# Questions at a lysine-and-arginine helix: a nanobody against a FliL family protein

A lysine stands on a helix of the target, one turn along from an arginine, so two positive charges sit close together. The same site also offers greasy and aromatic side chains from nearby strands and loops. What should a binder place against such a mixed surface?

The target is a flagellar basal body-associated FliL family protein from *Piscirickettsia*, possibly one domain of it. The binder is a nanobody, numbered sequentially along the chain shown. Structures and outcomes alike are computed: they give a model's opinion of the interface, not a laboratory measurement.

Target: MKKVELKESLGYLEFDPPFTLRFLDASGRYQLLRLDFALAFQPKADYPKLLSKMPEMRHEVLSAIHNFTSNELATTSGRQKLKGELLAKMRKITKPVLKGQGQIKFVLITFMVMQ

Starting nanobody: QVQLVESGGGLVQAGGSLRLSCAASGRTDYLQDMGWFRQAPGKEREIVGAIRLSDGSTYYADSVRGRVTISRDYAQNTVYLQMNSLKPEDTAVYYCAASTALGLPLPEFKHFVRYWGQGTQVTVSS

The predicted pose of the binder on its target:
Amino acid sequence: MKKVELKESLGYLEFDPPFTLRFLDASGRYQLLRLDFALAFQPKADYPKLLSKMPEMRHEVLSAIHNFTSNELATTSGRQKLKGELLAKMRKITKPVLKGQGQIKFVLITFMVMQ
Amino acid sequence: QVQLVESGGGLVQAGGSLRLSCAASGRTDYLQDMGWFRQAPGKEREIVGAIRLSDGSTYYADSVRGRVTISRDYAQNTVYLQMNSLKPEDTAVYYCAASTALGLPLPEFKHFVRYWGQGTQVTVSS
Repeated sequence: MKKVELKESLGYLEFDPPFTLRFLDASGRYQLLRLDFALAFQPKADYPKLLSKMPEMRHEVLSAIHNFTSNELATTSGRQKLKGELLAKMRKITKPVLKGQGQIKFVLITFMVMQ
Repeated sequence: QVQLVESGGGLVQAGGSLRLSCAASGRTDYLQDMGWFRQAPGKEREIVGAIRLSDGSTYYADSVRGRVTISRDYAQNTVYLQMNSLKPEDTAVYYCAASTALGLPLPEFKHFVRYWGQGTQVTVSS
């Protein structure tokens, strides 16, 4: 028997504070990158499990950002590549605490600006 | 850094139509999605729908499906809300909204609004 299509709401975990980096561009000027990052996950009850991994997740987000140049992150393709790498890393970090019951559904770069 | 300005609100008789516009200005190059919300007196603000600026795909809330259309003017950074077969219960302040979230499924737009407009009043008389 087919169930009614699920209307389950996703849980969201926003990384606070946002990620901020400085780096020198090709013209010798400092650029400031701000990146706001979030996870969408299910079930919502897994929120405390995800929080238990926050220090490790924040470390990996910073590490991943540092592997990109400002030119790469200024492009849509570079931002999509970063997003894909972050999804994979977040899934790897959280798999032990989610134990096949919960999952990271997607990740979001909810704001990004370079100046 | 982004300003949203709604226009087109007003008084209309039940059964009528109305088109709202929302012009975006400022650092619009980071915008990914735009949409419309409404808030009737004494009620919580609810989504009407959203549009993906890059490809024009849309999402509509069940309460308005079939009666509204969201469209965009790609060159003008403007989105529109066309409302048909208006009912007195459509009376509300209508808000334009925008998101910078990359790759957000459109039904989730309501969770990641970054910029809001001032709102424009729509009043549907019987």

The lysine is Lys83 and the arginine is Arg79. Other target residues at the site include Tyr12 and Phe106, the strand residues Leu108 to Met114, and the loop residues Leu6 and Leu10. The starting nanobody is the first incumbent, and the model does not settle on a reliable placement for it, so its contacts are unknown. Each swap is made on the incumbent of the moment.

## E108R

Glu108 sits in CDR3, the nanobody's longest loop. The swap replaces its negative charge with arginine's positive one. What Glu108 touches is unknown. Does E108R impair binding of this nanobody to the target?

Prediction: Yes, binding is impaired, and the incumbent stays. The mutant has no dependable placement either, so the contacts cannot explain the result.

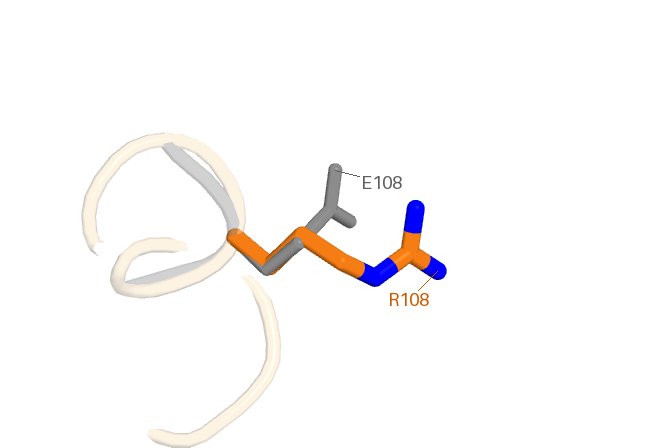
Close-up of E108R, with the old binder laid onto the new pose, the old side chain gray and the new one orange; any target residues would be blue, but none is close enough to be drawn. Only one of the repeated predictions is pictured each time, with dashes for its possible hydrogen bonds; some don't hold up in repeat predictions, and the text doesn't count them.

## L102V

Leu102 is also in CDR3, and its partners in the incumbent are equally uncertain. Valine keeps the side chain greasy but makes it shorter. Where does the L102V mutant land relative to the incumbent?

Prediction: Below it, so Leu102 is kept. No trustworthy contacts emerge for Val102. Reduced reach may be part of the reason, but that is an inference from size alone.

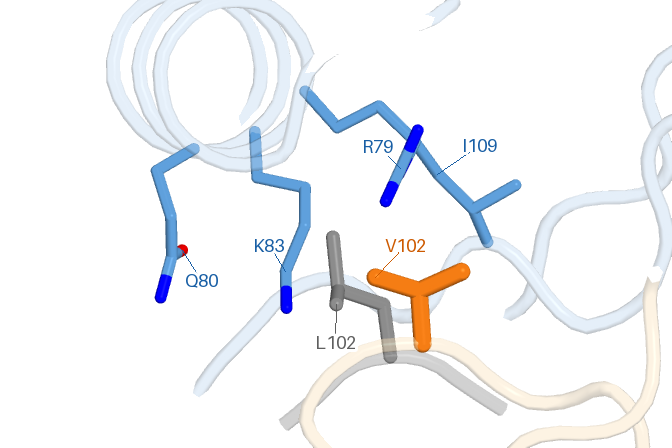
Close-up of L102V, with the target's Arg79, Gln80, Lys83 and Ile109 drawn.

## P105M/E108V

Two CDR3 positions change together. Rigid Pro105 becomes flexible methionine, and charged Glu108 becomes small, greasy valine. Neither old residue has a known partner. Does the P105M/E108V mutant gain or lose affinity for the target?

Prediction: It loses affinity, and neither swap is carried forward. The model again gives no reliable placement. Because the swaps arrive together, the loss cannot be assigned to either one.

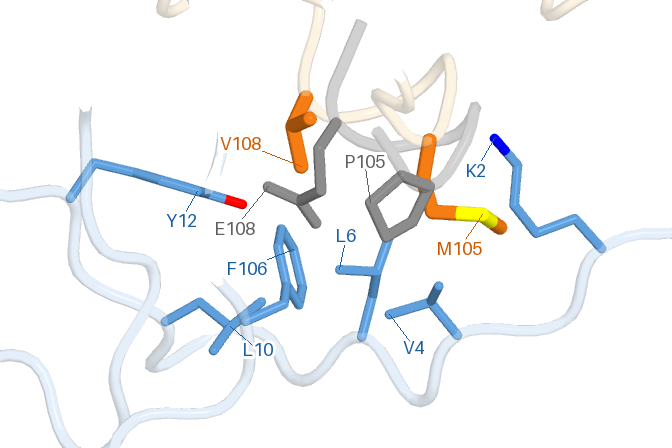
Close-up of P105M/E108V, with the target's Lys2, Val4, Leu6, Leu10, Tyr12 and Phe106 drawn.

## E108Y

Position 108 changes alone, from glutamate to tyrosine: the charge goes and a large aromatic ring arrives. The contacts of Glu108 are still unknown. How is the thermodynamic favourability of binding affected by E108Y?

Prediction: It goes up, and this mutant becomes the incumbent. A usable placement now appears, with Tyr108 lying against the target's Leu10 and Phe106. A broad aromatic side chain probably suits these greasy neighbours better than a charged one.

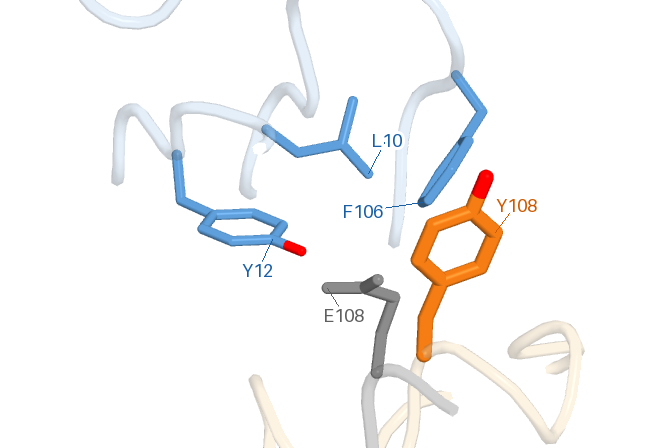
Close-up of E108Y, with the target's Leu10, Tyr12 and Phe106 drawn.

## H111Y

With a placement in hand, old contacts can be described. His111, near the end of CDR3, hydrogen-bonds to the target's Tyr12 and rests against it. The swap brings in a larger aromatic residue. Does H111Y impair binding of this nanobody to the target?

Prediction: Yes, binding is impaired, and His111 remains. The model loses its dependable placement, so no new contacts can be read for Tyr111. Tyrosine's extra bulk may fit poorly in this version of the loop, though nothing shown confirms it.

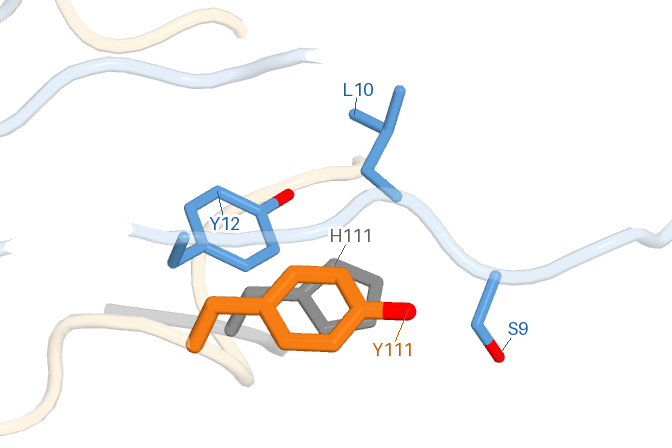
Close-up of H111Y, with the target's Ser9, Leu10 and Tyr12 drawn.

## A101L

Ala101 lies in CDR3, where its small side chain only just reaches the target's Ile109 and Thr110. Leucine is much bulkier and greasier. Where does the A101L mutant land relative to the incumbent?

Prediction: Far below it, so Ala101 stays. No reliable placement survives the swap. A likely reason is crowding, since alanine already sits close to the target strand and leucine needs more room.

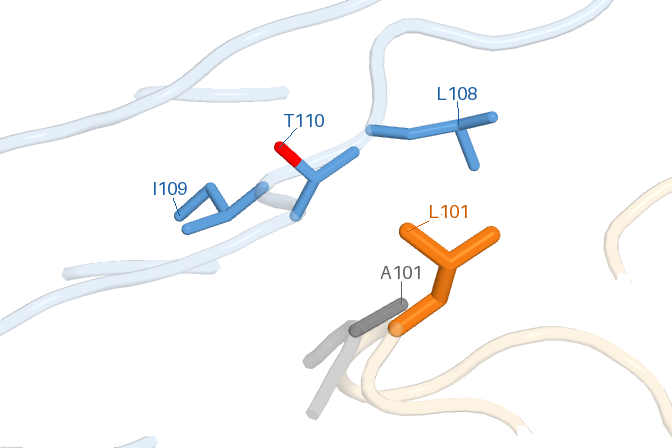
Close-up of A101L, with the target's Leu108, Ile109 and Thr110 drawn.

## D33Y

Asp33 belongs to CDR1 and has no steady contact with the target. The swap exchanges a small acid for a large aromatic residue. Does the D33Y mutant gain or lose affinity for the target?

Prediction: It loses affinity, by a large margin, and Asp33 is retained. The mutant has no dependable placement. With no contact at this position beforehand, the interface does not explain the size of the drop.

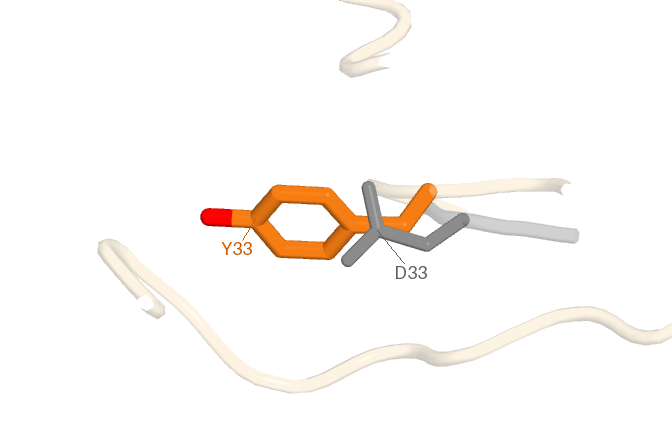
Close-up of D33Y, in which no target residue is close enough to be drawn.

## H111N

Position 111 returns, still as histidine, hydrogen-bonded to the target's Tyr12 and resting against it. Asparagine is smaller and not aromatic, but it is polar. How is the thermodynamic favourability of binding affected by H111N?

Prediction: It is essentially unaffected, and the incumbent keeps His111. Asn111 retains both the hydrogen bond and the close contact with Tyr12, which fits the level result. Nearby, the backbones of the nanobody's Ala101 and the target's Thr110 gain a hydrogen bond.

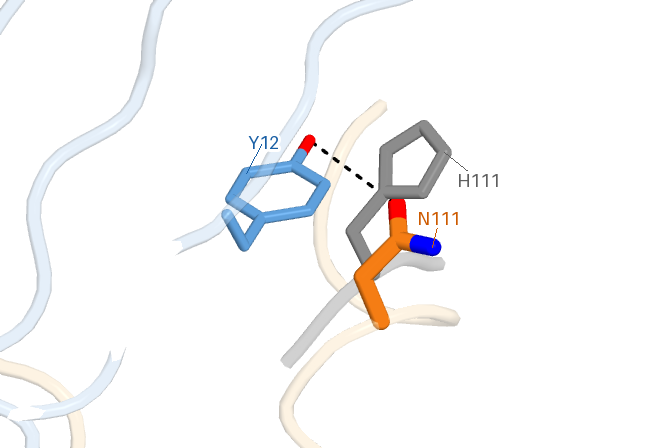
Close-up of H111N, with the target's Tyr12 drawn.

## L102Y

Leu102 can now be seen against the target's Arg79, Ile109 and Met112. Its backbone hydrogen-bonds to Lys83 and to the backbone of Ile109. The swap adds an aromatic ring and a hydroxyl. Does L102Y impair binding of this nanobody to the target?

Prediction: No, it improves binding, and Tyr102 joins the incumbent. All of leucine's listed contacts persist, and Ala101 now rests against Thr110. The larger aromatic surface may cover the same neighbours better, but the contact list alone hardly accounts for the gain.

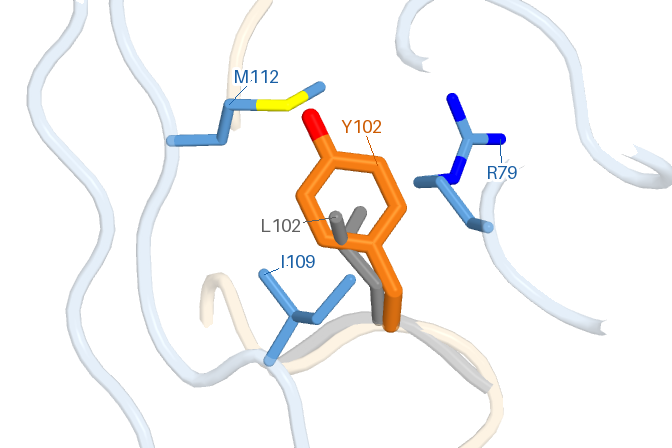
Close-up of L102Y, with the target's Arg79, Ile109 and Met112 drawn.

## G103D

Gly103, the next residue in CDR3, has no side chain and comes only marginally near the target's Lys83. Aspartate adds a short, negatively charged one. Where does the G103D mutant land relative to the incumbent?

Prediction: Far above it, and Asp103 is carried forward. It forms salt bridges with both Arg79 and Lys83, while Ala101 gives up its contact with Thr110. The likely reason is charge: an acid now answers two positive residues.

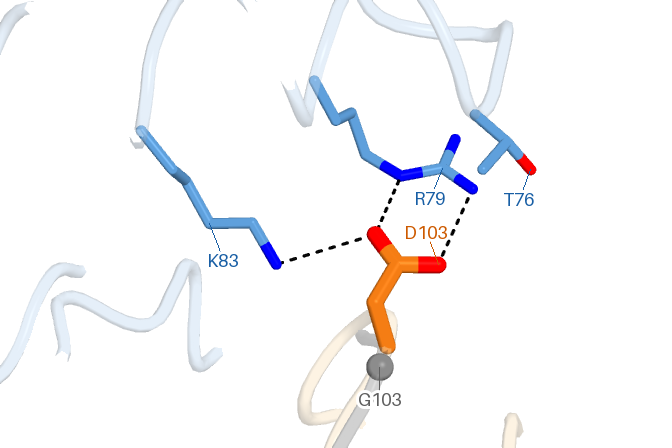
Close-up of G103D, with the target's Thr76, Arg79 and Lys83 drawn.

## D103E

Asp103 holds salt bridges with the target's Arg79 and Lys83. Glutamate carries the same charge on a longer side chain. Does the D103E mutant gain or lose affinity for the target?

Prediction: It gains affinity, and Glu103 enters the incumbent. Both salt bridges remain, Glu103 also touches Thr76, and Ala101 is back against Thr110. The extra length probably lets the acid meet more of the helix without giving up its charge pairing.

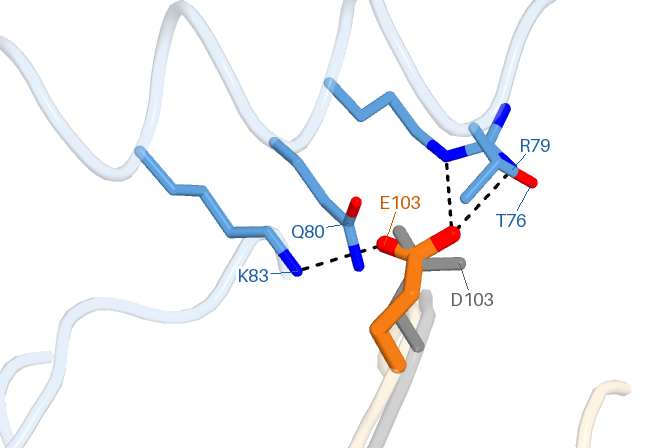
Close-up of D103E, with the target's Thr76, Arg79, Gln80 and Lys83 drawn.

## Y102I

Tyr102 lies against the target's Arg79, Ile109 and Met112, with backbone hydrogen bonds to Lys83 and to the backbone of Ile109. Isoleucine is greasy but smaller, and has no ring. How is the thermodynamic favourability of binding affected by Y102I?

Prediction: It goes down sharply, and Tyr102 stays. Ile102 still meets the same three side chains, but the backbone hydrogen bond to Lys83 disappears. Glu103 leaves Thr76, while Ala101 gains contact with Leu108. Loss of the aromatic surface is a plausible contributor.

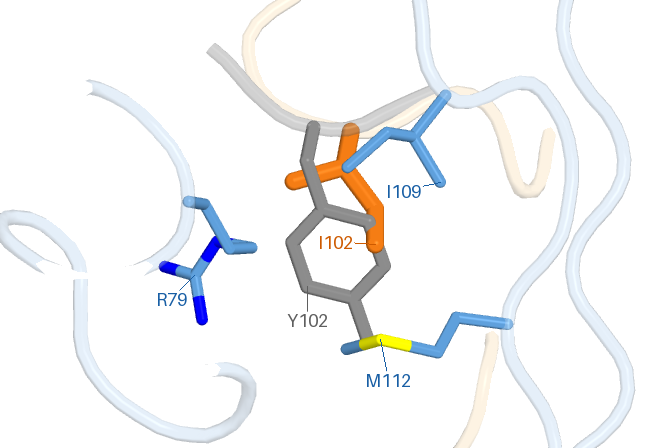
Close-up of Y102I, with the target's Arg79, Ile109 and Met112 drawn.

## L31T/H111Y

Two loops change at once. Leu31 in CDR1, which has no steady target contact, becomes smaller, polar threonine. His111 in CDR3, now resting against the target's Tyr12, becomes tyrosine. Does L31T/H111Y impair binding of this nanobody to the target?

Prediction: No, it improves binding, and both swaps are carried forward. Thr31 still has no steady contact. The side chain of Tyr111 hydrogen-bonds to the backbone of Leu10 and rests against that residue. Ala101 also meets Leu108, and Tyr108 meets Leu6. H111Y alone was unfavourable in an earlier incumbent, but L31T is not isolated, so the credit stays undivided.

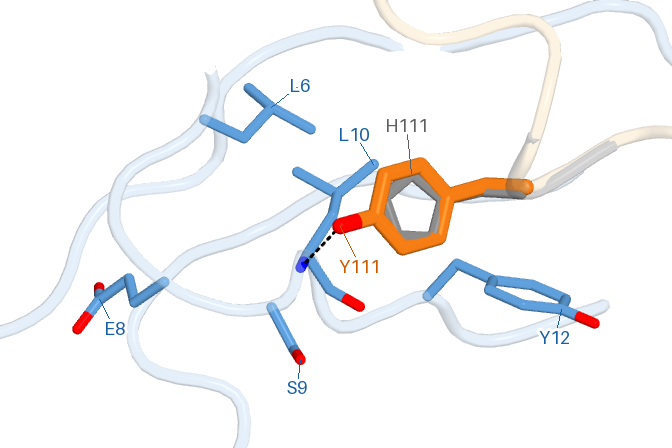
Close-up of H111Y from the L31T/H111Y pair, with the target's Leu6, Glu8, Ser9, Leu10 and Tyr12 drawn.

## Y30G

Tyr30 in CDR1 lies against the target's Phe111 and Val113. Glycine removes the whole side chain. Where does the Y30G mutant land relative to the incumbent?

Prediction: About on par, so the incumbent keeps Tyr30. Gly30 has no steady target contact, and Ala101 loses its contact with Leu108. The level result suggests that Tyr30's visible contacts add little overall.

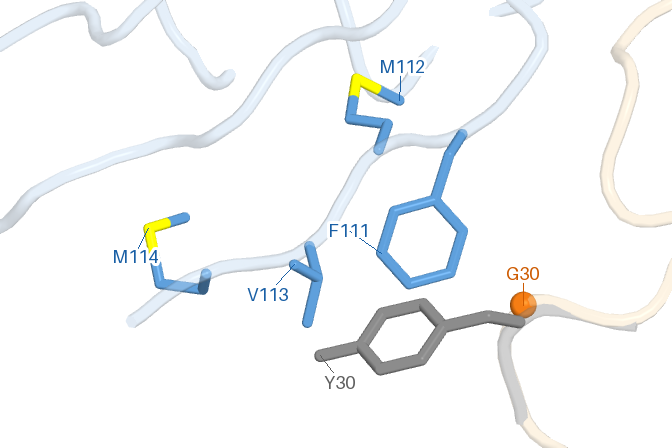
Close-up of Y30G, with the target's Phe111, Met112, Val113 and Met114 drawn.

## Y102D

Tyr102 again touches the target's Arg79, Ile109 and Met112, beside its backbone hydrogen bonds to Lys83 and Ile109. Aspartate replaces the ring with a short acid. Does the Y102D mutant gain or lose affinity for the target?

Prediction: It loses affinity, by a large margin, and Tyr102 stays. Asp102 forms salt bridges with Arg79 and Lys83 and keeps the backbone hydrogen bonds, but no longer covers Ile109 or Met112. Glu103 gains a hydrogen bond to Gln80 but gives up Thr76 and its salt bridge with Arg79. The new charge probably cannot repay the lost greasy contact.

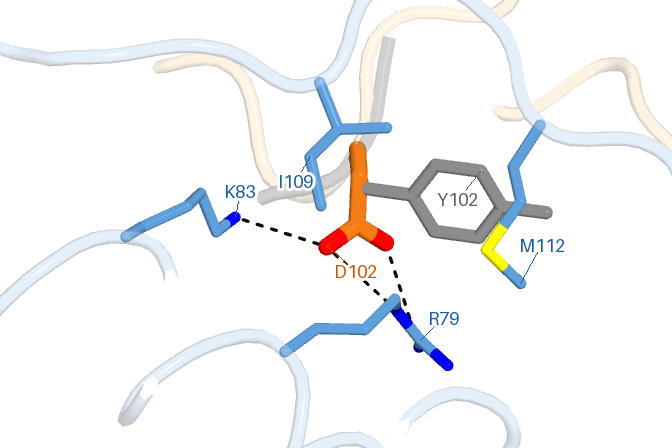
Close-up of Y102D, with the target's Arg79, Lys83, Ile109 and Met112 drawn.

## The final incumbent

The overall best is the L31T/H111Y mutant, which also carries E108Y, L102Y and glutamate at position 103. It is predicted to be far better than the starting nanobody, with a confidently placed interface.

Final nanobody: QVQLVESGGGLVQAGGSLRLSCAASGRTDYTQDMGWFRQAPGKEREIVGAIRLSDGSTYYADSVRGRVTISRDYAQNTVYLQMNSLKPEDTAVYYCAASTAYELPLPYFKYFVRYWGQGTQVTVSS

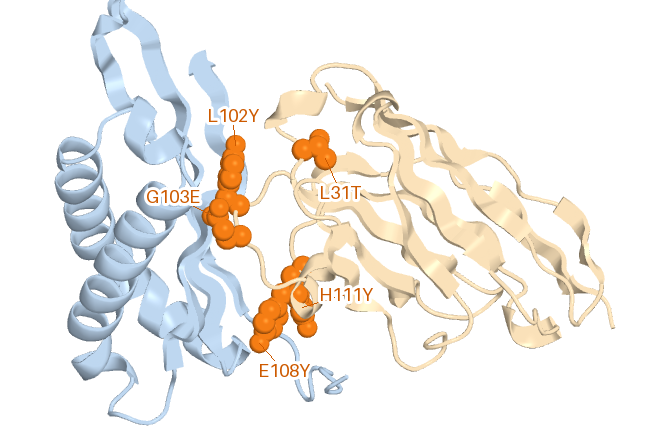
The whole final complex, with the target pale blue, the binder pale orange and the side chains that differ from the start shown as orange spheres.

## What does this target want from a binder?

The predictions favor a CDR3 that matches charge to the helix and greasy or aromatic surface to the strands and loops. At position 103, an acid facing Arg79 and Lys83 is favored, with glutamate ahead of aspartate. That preference does not extend to position 102, where tyrosine against Arg79, Ile109 and Met112 is favored over leucine, and isoleucine and aspartate fare far worse.

Position 108 favors tyrosine near Leu6, Leu10 and Phe106. Arginine does worse there than the original glutamate; valine was tried only alongside P105M, so its own effect is unclear. Position 101 favors small alanine over bulky leucine.

Position 111 depends on context. Histidine and asparagine are equivalent in one incumbent, where tyrosine alone is unfavourable, yet tyrosine succeeds later alongside L31T. Position 30 tolerates the loss of its side chain, whereas tyrosine at position 33 is best avoided, for reasons the contacts do not show.

Some contributors were never varied. Phe112 lies against Tyr12, Leu108 and Thr110, and Thr100 hydrogen-bonds to the backbone of Thr110. Arg114 does the same but sits near the target's Arg34, a like charge that may carry a cost.